# Designing a minibinder against the Ypjf toxin

The target is the Ypjf toxin protein from Enterobacterales.

Target sequence: MDTTAIREYQKIAAFLLEKHFGLTLNDTNLHDDAVVQALVELNVPVFEAINQLVEKYHLDRIDQNAWSPRSPLLTASHFMVAVLETVPENVQLVRSDETGDRPNQH

Starting binder sequence: SGRPATPAEQAENDRTLQMFADIMRRGAASPDPGGVRRILKAVRALGLTIRMTRDPKLARKARAHLRRFLGEVSADLVAVRRLIREILN

Predicted complex (target, then binder):
């Protein structure tokens, strides 16, 4: 059950880390399934979890001009694009995700 | 409580949501297997956004885009319509 939600979270996180910071999932604690399971259960969005790492470790973006810096933090828009780029076209659409989407419970 | 998006973030979100609506509309205009795949990706991305966001305004806007598209898309695109209804449920 939760493995699907964890892998989905990690796939999106890996995309964002690599694209925006040049890091791999394994460079962060987000490689740890228990850490990710806790985040999923708390409904912490992927980009917010990464932003916590950005602030804690003072990470720099690799996709911005370093001589004209903007905020290093990710936004919901970065997340939406990352999901678009990582969503598998051939997956069982909602049924597998339903199992992994347990936040429907209080 | 969720943290409200700033006006700049809201504008960025609105532009990104419009991009997704455009992807869905273009896919519906040419619903060969590639077009259907593009629609499903955009719908799934909006669905994950709705599920994961702590911004209730963003979730409401994403749902509104899905409802609007559901009302416009051909009844023949059964898998697309089913996915949207499941997300909105």
């Amino acid at each position: 059950m939760d493995t699907t939600a964890i892998r989905e979270y990690q796939k999106i996180a890996a995309f964002l880390l690599e694209k925006h910071f040049g890091l791999t999932l394994n460079d962060t604690n987000l490689h740890d399934d228990a850490v990710v399971q806790a985040l999923v259960e708390l409904n912490v969005p992927v980009f917010e979890a990464i932003n916590q790492l950005v602030e804690k470790y003072h990470l720099d973006r690799i996709d911005q001009n370093a001589w004209s810096p903007r905020s290093p933090l990710l936004t919901a828009s970065h997340f939406m694009v990352a999901v678009l780029e990582t969503v598998p076209e051939n997956v069982q659409l909602v049924r597998s995700d339903e199992t992994g989407d347990r936040p429907n419970q209080h | 409580s969720g943290r409200p998006a700033t006006p700049a973030e809201q504008a960025e979100n609105d532009r990104t949501l419009q991009m997704f609506a455009d992807i869905m509309r273009r896919g519906a205009a040419s619903p060969d297997p590639g077009g259907v795949r593009r629609i499903l990706k955009a719908v799934r991305a909006l669905g994950l956004t709705i599920r994961m966001t702590r911004d209730p305004k963003l979730a409401r806007k994403a749902r509104a885009h899905l409802r609007r598209f559901l009302g416009e898309v051909s009844a023949d695109l059964v898998a697309v319509r089913r996915l949207i209804r499941e997300i909105l449920n």

All structures and effects on binding here are computed predictions of the interface, not measurements.

## Helices 1 and 2 along the target's Ser77–Glu89 stretch

What happens when the binder takes Lys41→Asn in helix 2 and Leu83→Phe in helix 4?

The mutant scores below the parent sequence, here the starting binder, and neither edit is kept. Lys41 lies against target Leu84 and forms a salt bridge with target Glu89, whereas the shorter, neutral Asn only grazes the surface. Binder Arg51 also loses its salt bridge to target Glu8. Phe83 finds target Leu93, but the lost charge pairs probably outweigh that gain.

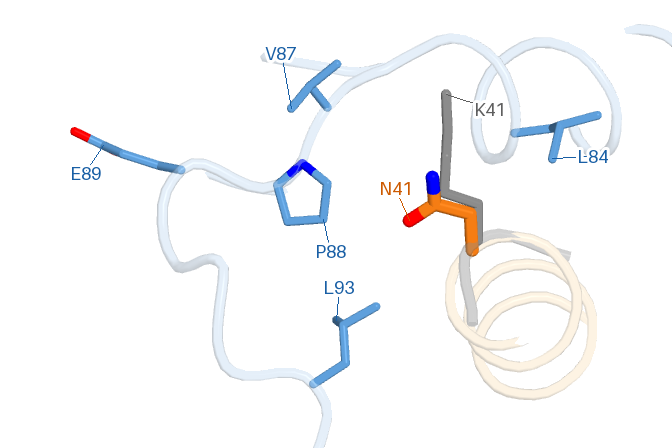
Lys41→Asn, with the old side chain gray, the new one orange, and target residues including Leu84, Pro88 and Glu89 blue. Here and below, any dashes link polar atoms that lie close in one sampled model; some don't hold up in repeat predictions, and the text doesn't count them.

How does Thr16→Val in helix 1 fare?

It scores above the parent sequence and takes its place. Thr16 hydrogen-bonds to target Ser77 and touches target Met80. Val, with a methyl in place of the hydroxyl, gives up that bond and settles against target Met80 and Val81 as the binder shifts. This nonpolar patch seems to suit a fully hydrophobic side chain.

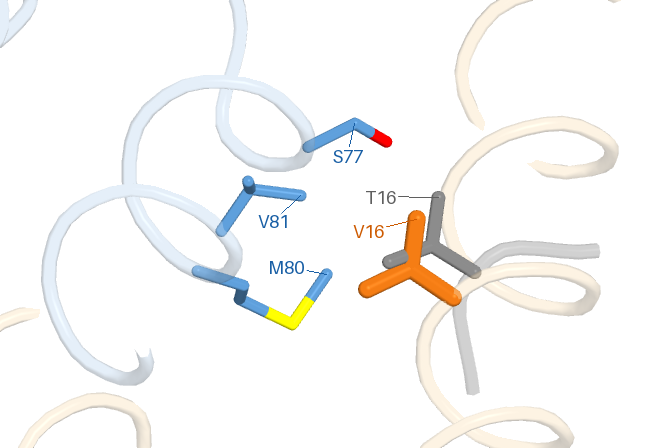
Thr16→Val beside target Ser77, Met80 and Val81.

What does Glu12→Asp, a turn earlier in the same helix, do?

The mutant scores level with the parent sequence, so Glu12 stays. The pose shifts and the shorter acid no longer rests against target Ser77, but the backbone hydrogen bond to that serine survives. The side chain's length appears to matter little.

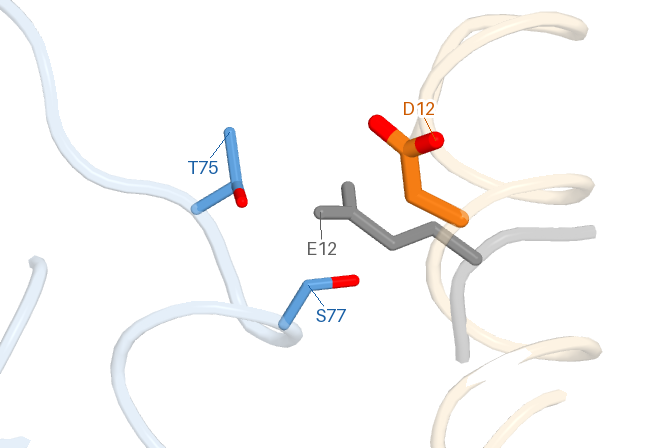
Glu12→Asp near target Thr75 and Ser77.

What follows from Phe20→Ala, further along helix 1?

This one scores below the parent sequence and is dropped. The Phe ring spans target Met80 and Leu84, while Ala reaches only the leucine. The binder moves, losing hydrogen bonds from Asn13 and Arg54 to the target backbone, along with the Arg51 salt bridge. Bulk here probably both covers the methionine and steadies the pose.

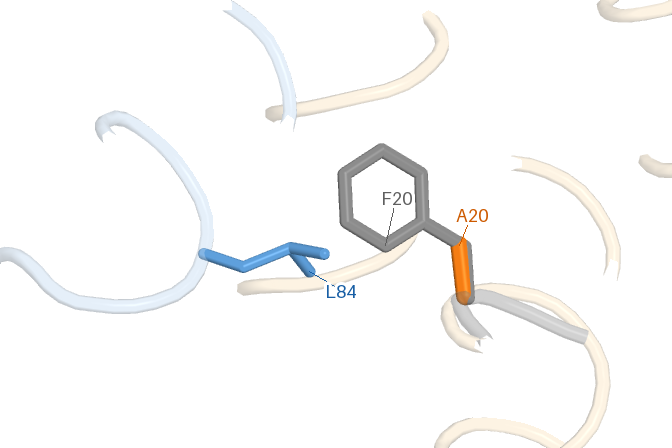
Phe20→Ala by target Leu84, with the old binder superimposed on the new pose.

## The interface rim and the scaffold around it

How do Glu9→Leu in helix 1 and Arg54→Glu in the loop after helix 2 fare together?

They score below the parent sequence and are not kept. Leu9 touches target Thr75 just as Glu9 does. Arg54, however, hydrogen-bonds to the backbone of target Leu42 and Asn43, lies along Val44 and Pro45, and pairs with target Glu48. Glu54 cannot donate those bonds and only brushes the target loop, making it the likelier cause, though it is not tested alone.

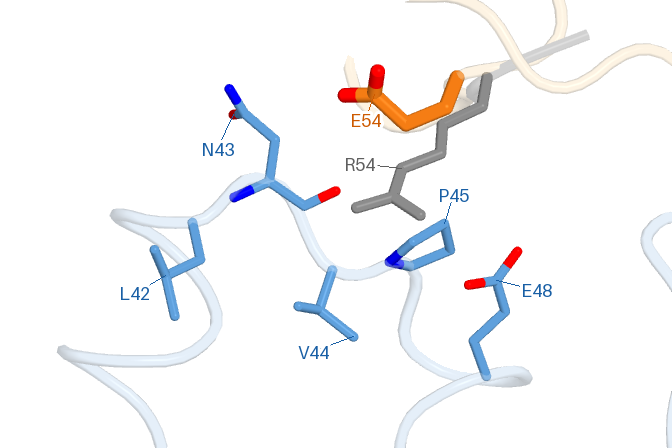
Arg54→Glu beside target Leu42, Asn43, Pro45 and Glu48.

What about Val36→Glu in helix 2 with Ala64→Arg in helix 3?

The pair scores below the parent sequence and is discarded. Neither position has a lasting contact with the target before or after. The pose shifts, but the contacts do not explain the result.

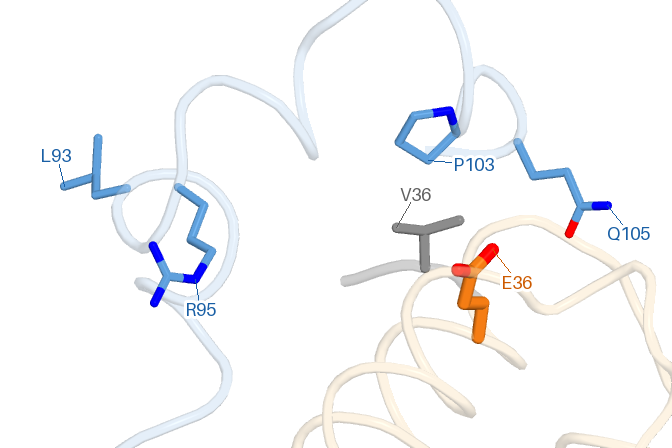
Val36→Glu with target Leu93, Arg95, Pro103 and Gln105.

Where does Val78→Ala in helix 4 leave the design?

It scores about even with the parent sequence, which is retained. Neither side chain engages the target steadily, so the edit takes nothing evident from the interface.

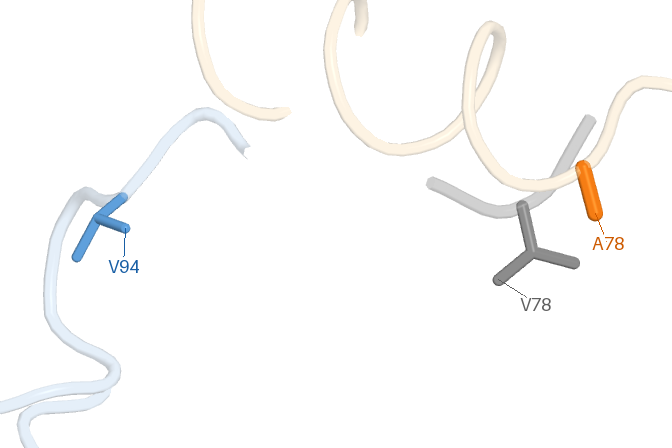
Val78→Ala with target Val94.

## Helix 2 and its neighbors

What is the effect of Ala45→Arg in the middle of helix 2?

The mutant scores far below the parent sequence and is rejected. Ala45 fits against target Val83 and Leu84, and with Arg there the binder cannot be placed reliably. A long, charged side chain probably has no room at this close hydrophobic contact.

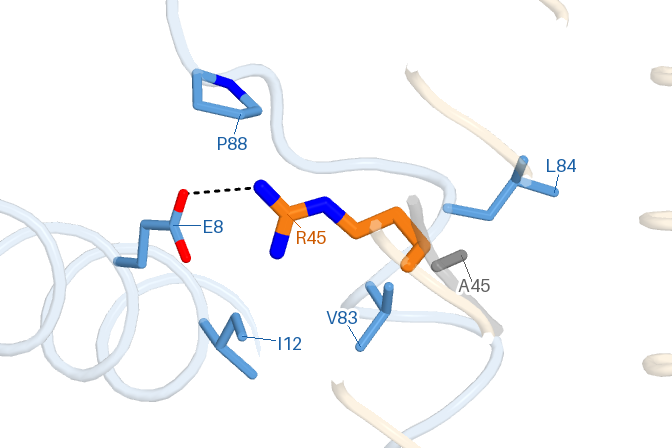
Ala45→Arg among target Glu8, Ile12, Val83 and Leu84.

How does Phe20→Met in helix 1 combine with Leu48→Arg in helix 2?

Together they score on a par with the parent sequence, and neither is adopted. Met20 keeps target Met80 but lets go of target Leu84, which binder Ile23 picks up in a shifted pose. Arg48 preserves the leucine's contacts with target Glu8 and Val83, reaches Val87, and adds a salt bridge to the glutamate. Both edits may be tolerated, or a gain may cancel a loss.

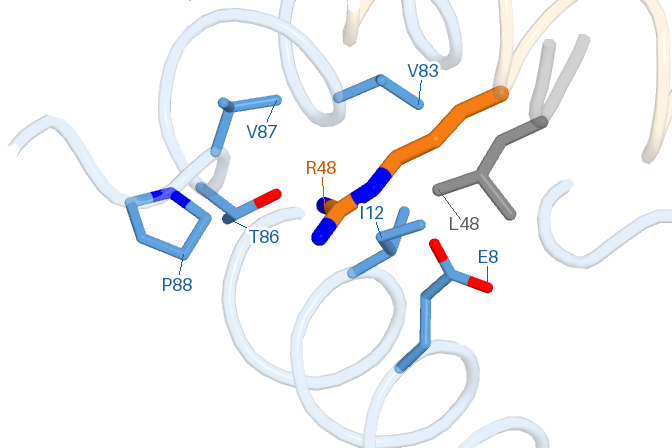
Leu48→Arg with target Glu8, Val83 and Val87.

What does Pro33→Met do at the start of helix 2?

It scores much the same as the parent sequence and is left out. Neither residue holds a contact with the target. The binder shifts and its Lys41 gains a hydrogen bond to the backbone of target Leu84, without a clear predicted benefit.

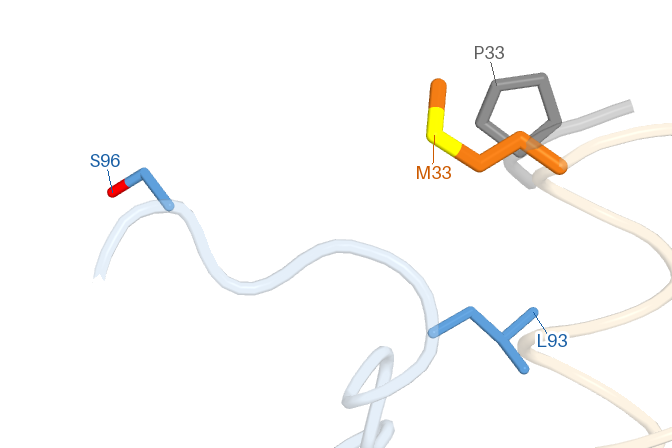
Pro33→Met with target Leu93 and Ser96.

What comes of Thr49→Ile in helix 2 with Ala75→Asp in the loop before helix 4?

This mutant scores far above the parent sequence, and both edits are carried forward. Thr49 touches only target Met80, whereas the larger, nonpolar Ile meets target Phe79, Met80 and Val83. Nearby, binder Met52 trades target Tyr9 for Ile12, binder Lys41 reaches target Val87, and binder Val16 leaves target Val81. Asp75 makes no steady contact, so fuller hydrophobic packing by Ile49 is the likely explanation, although no mutant separates the two edits.

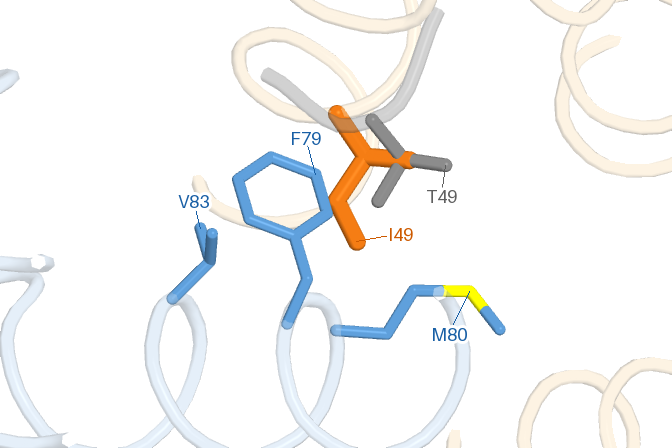
Thr49→Ile with target Phe79, Met80 and Val83.

## The Ser77–Met80 patch and outlying positions

How does the binder respond to Asn13→Tyr in helix 1 plus Ile49→Val in helix 2?

It scores far below the parent sequence, which stands. Asn13 is hydrogen-bonded to both the side chain and the backbone of target Ser77. Tyr lies against target Ala76, Ser77 and Met80 but makes none of those bonds, and binder Gly2, Glu9 and Arg54 lose contacts too. Val49 touches the same residues as Ile. That points toward the lost hydrogen bonds, though the smaller Val may also fill its site less well.

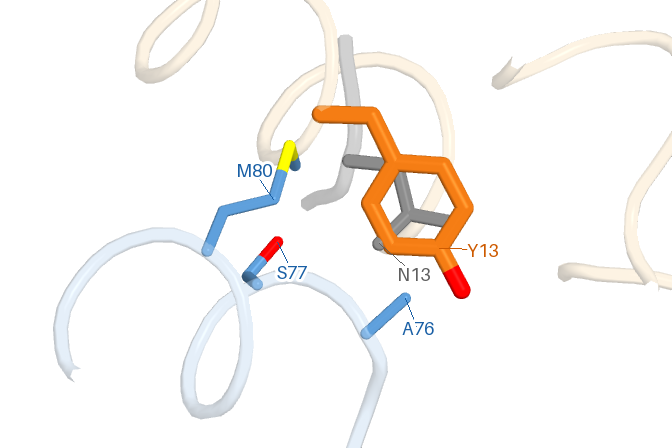
Asn13→Tyr beside target Ala76, Ser77 and Met80.

What happens with Ser74→Asp in the loop before helix 4?

The mutant scores level with the parent sequence and is not taken up. Position 74 has no stable target contact in either form. Binder Arg54 loses its hydrogen bond to target Leu42, apparently at little cost.

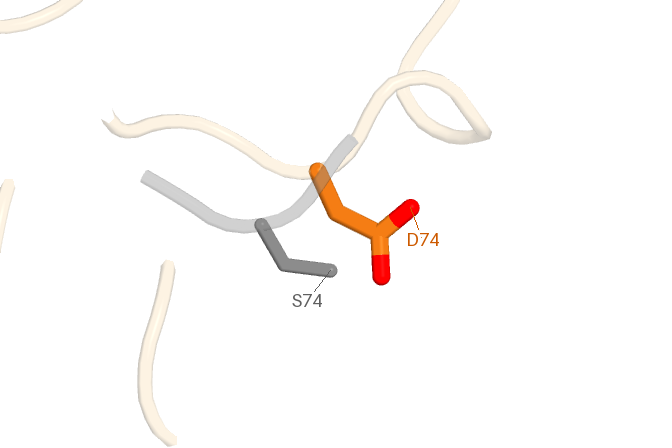
Ser74→Asp, with no target residue near enough to be drawn.

And with Glu12→Gln in helix 1?

It scores about the same as the parent sequence, and Glu12 remains. In this pose both side chains merely skim target Ser77. Taken with the Asp mutant, this suggests that neither charge nor exact length is important here.

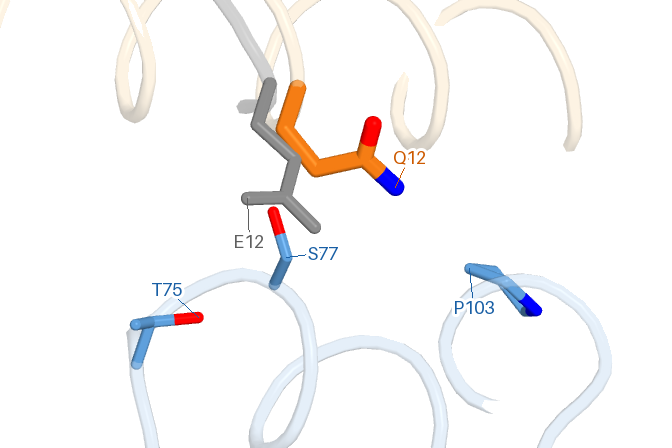
Glu12→Gln with target Thr75, Ser77 and Pro103.

What results from Val16→Leu in helix 1 alongside Ile49→Glu in helix 2?

The combination scores far below the parent sequence and is abandoned. Beforehand, Val16 rests on target Ser77 and Met80, and Ile49 on target Phe79, Met80 and Val83. Afterward, no dependable arrangement of the complex emerges. Burying a carboxylate among nonpolar residues is a plausible cause, though the bulkier Leu16 may contribute.

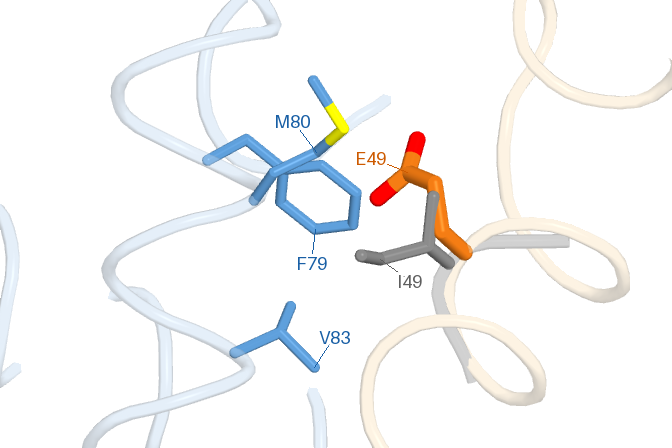
Ile49→Glu with target Phe79, Met80 and Val83, the mutant superimposed on the pose of the parent sequence.

How does Glu86→Leu in helix 4 compare?

It scores even with the parent sequence and is not retained. Neither side chain settles on the target, so the added hydrophobic surface finds no partner there. Binder Gly2 and Glu9 lose their contacts with target Glu48 and Thr75, respectively, which suggests that these are dispensable.

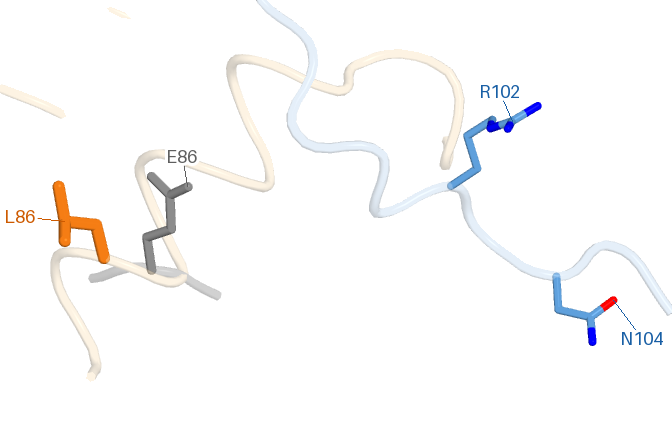
Glu86→Leu with target Arg102 and Asn104.

## Helix 2 and the loop facing target Pro45

What do Ala45→Val and Met52→Ile, both in helix 2, do together?

They score far below the parent sequence, and both are dropped. Position 45 moves from target Val83 and Leu84 to Met80 and Val83, while Ile52 keeps target Phe79 but exchanges Ile12 for Pro45. In the shifted pose, binder Asn13 loses target Met80 and its bond to the backbone of target Ser77. Both new side chains branch close to the backbone and may push helix 2 out of its fit, but their shares cannot be separated.

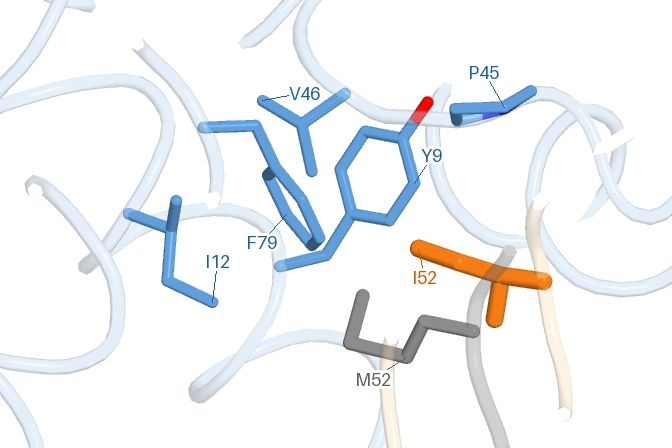
Met52→Ile among target Tyr9, Ile12, Pro45 and Phe79.

Where do Asn13→Phe in helix 1 and Arg54→Gln in the loop place the mutant?

It scores below the parent sequence and is set aside. Phe13 has no polar group to offer target Ser77 and makes only glancing contact with target Ala76 and Met80. Gln54 still touches target Asn43, but loses target Pro45 and the arginine's hydrogen bonds to the target backbone. Either loss of polar anchoring could account for the drop.

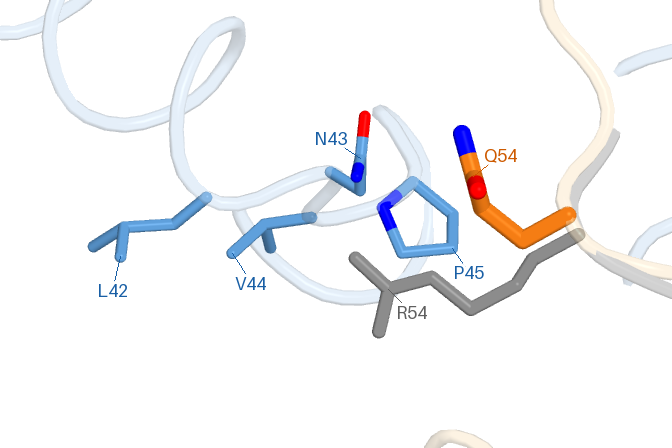
Arg54→Gln beside target Leu42, Asn43, Val44 and Pro45.

What about Lys41→Ser in helix 2 with Arg54→Lys in the loop?

The mutant scores below the parent sequence, so neither edit is kept. Lys41 stretches across target Leu84, Val87 and Glu89, while Ser scarcely reaches the valine. Lys54 keeps the positive charge and touches target Pro45, yet lacks the bonds to the backbone of target Leu42 and Asn43. The pose shifts, and binder Asn13 loses hydrogen bonds to target Ser77. Charge alone seems not to reproduce the contacts of arginine's guanidinium group, although Ser41 may equally explain the outcome.

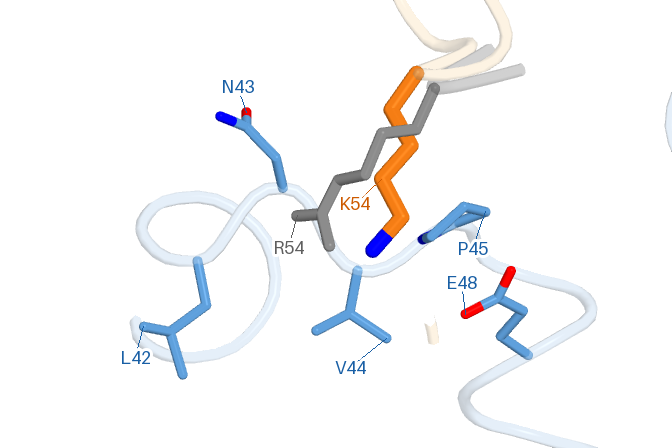
Arg54→Lys beside target Leu42, Asn43, Pro45 and Glu48.

## The whole interface

The best design carries Thr16→Val, Thr49→Ile and Ala75→Asp. It scores far above the starting binder, and its interface is predicted with confidence.

Final binder sequence: SGRPATPAEQAENDRVLQMFADIMRRGAASPDPGGVRRILKAVRALGLIIRMTRDPKLARKARAHLRRFLGEVSDDLVAVRRLIREILN

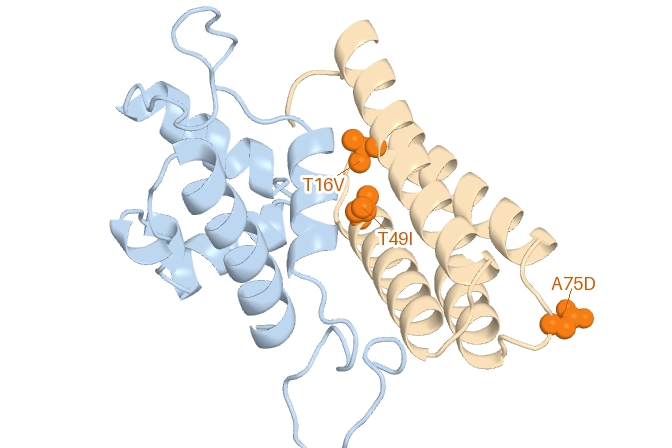
The final complex, with the target pale blue, the binder pale orange, and side chains that differ from the start as orange spheres.

The predictions favor a binder that covers the target's Phe79, Met80, Val83 and Leu84 with closely fitting nonpolar side chains. On the binder, that means Val at 16, Ile at 49, a large hydrophobic residue such as Phe at 20, a small Ala at 45 and a flexible Met at 52. Around this core they favor Asn13 for hydrogen bonds to target Ser77, Arg54 for bonds to the backbone of target Leu42 and Asn43, and a long Lys41 reaching toward target Glu89. Binder Arg51 adds a salt bridge to target Glu8. The preferences at 16, 20 and 45 have support from single edits, while those at 13, 41, 49, 52 and 54 are inferred from pairs.

The predictions disfavor Arg at 45, an acid at 49, shrinking position 20 to Ala, and branched side chains at 45 and 52 together. Mutants with an aromatic ring at 13, a shorter residue at 41 or a substitute for Arg54 also fare worse. Conservative edits at 12, and the edits tried at 33, 74, 78 and 86, leave predicted binding about where it is.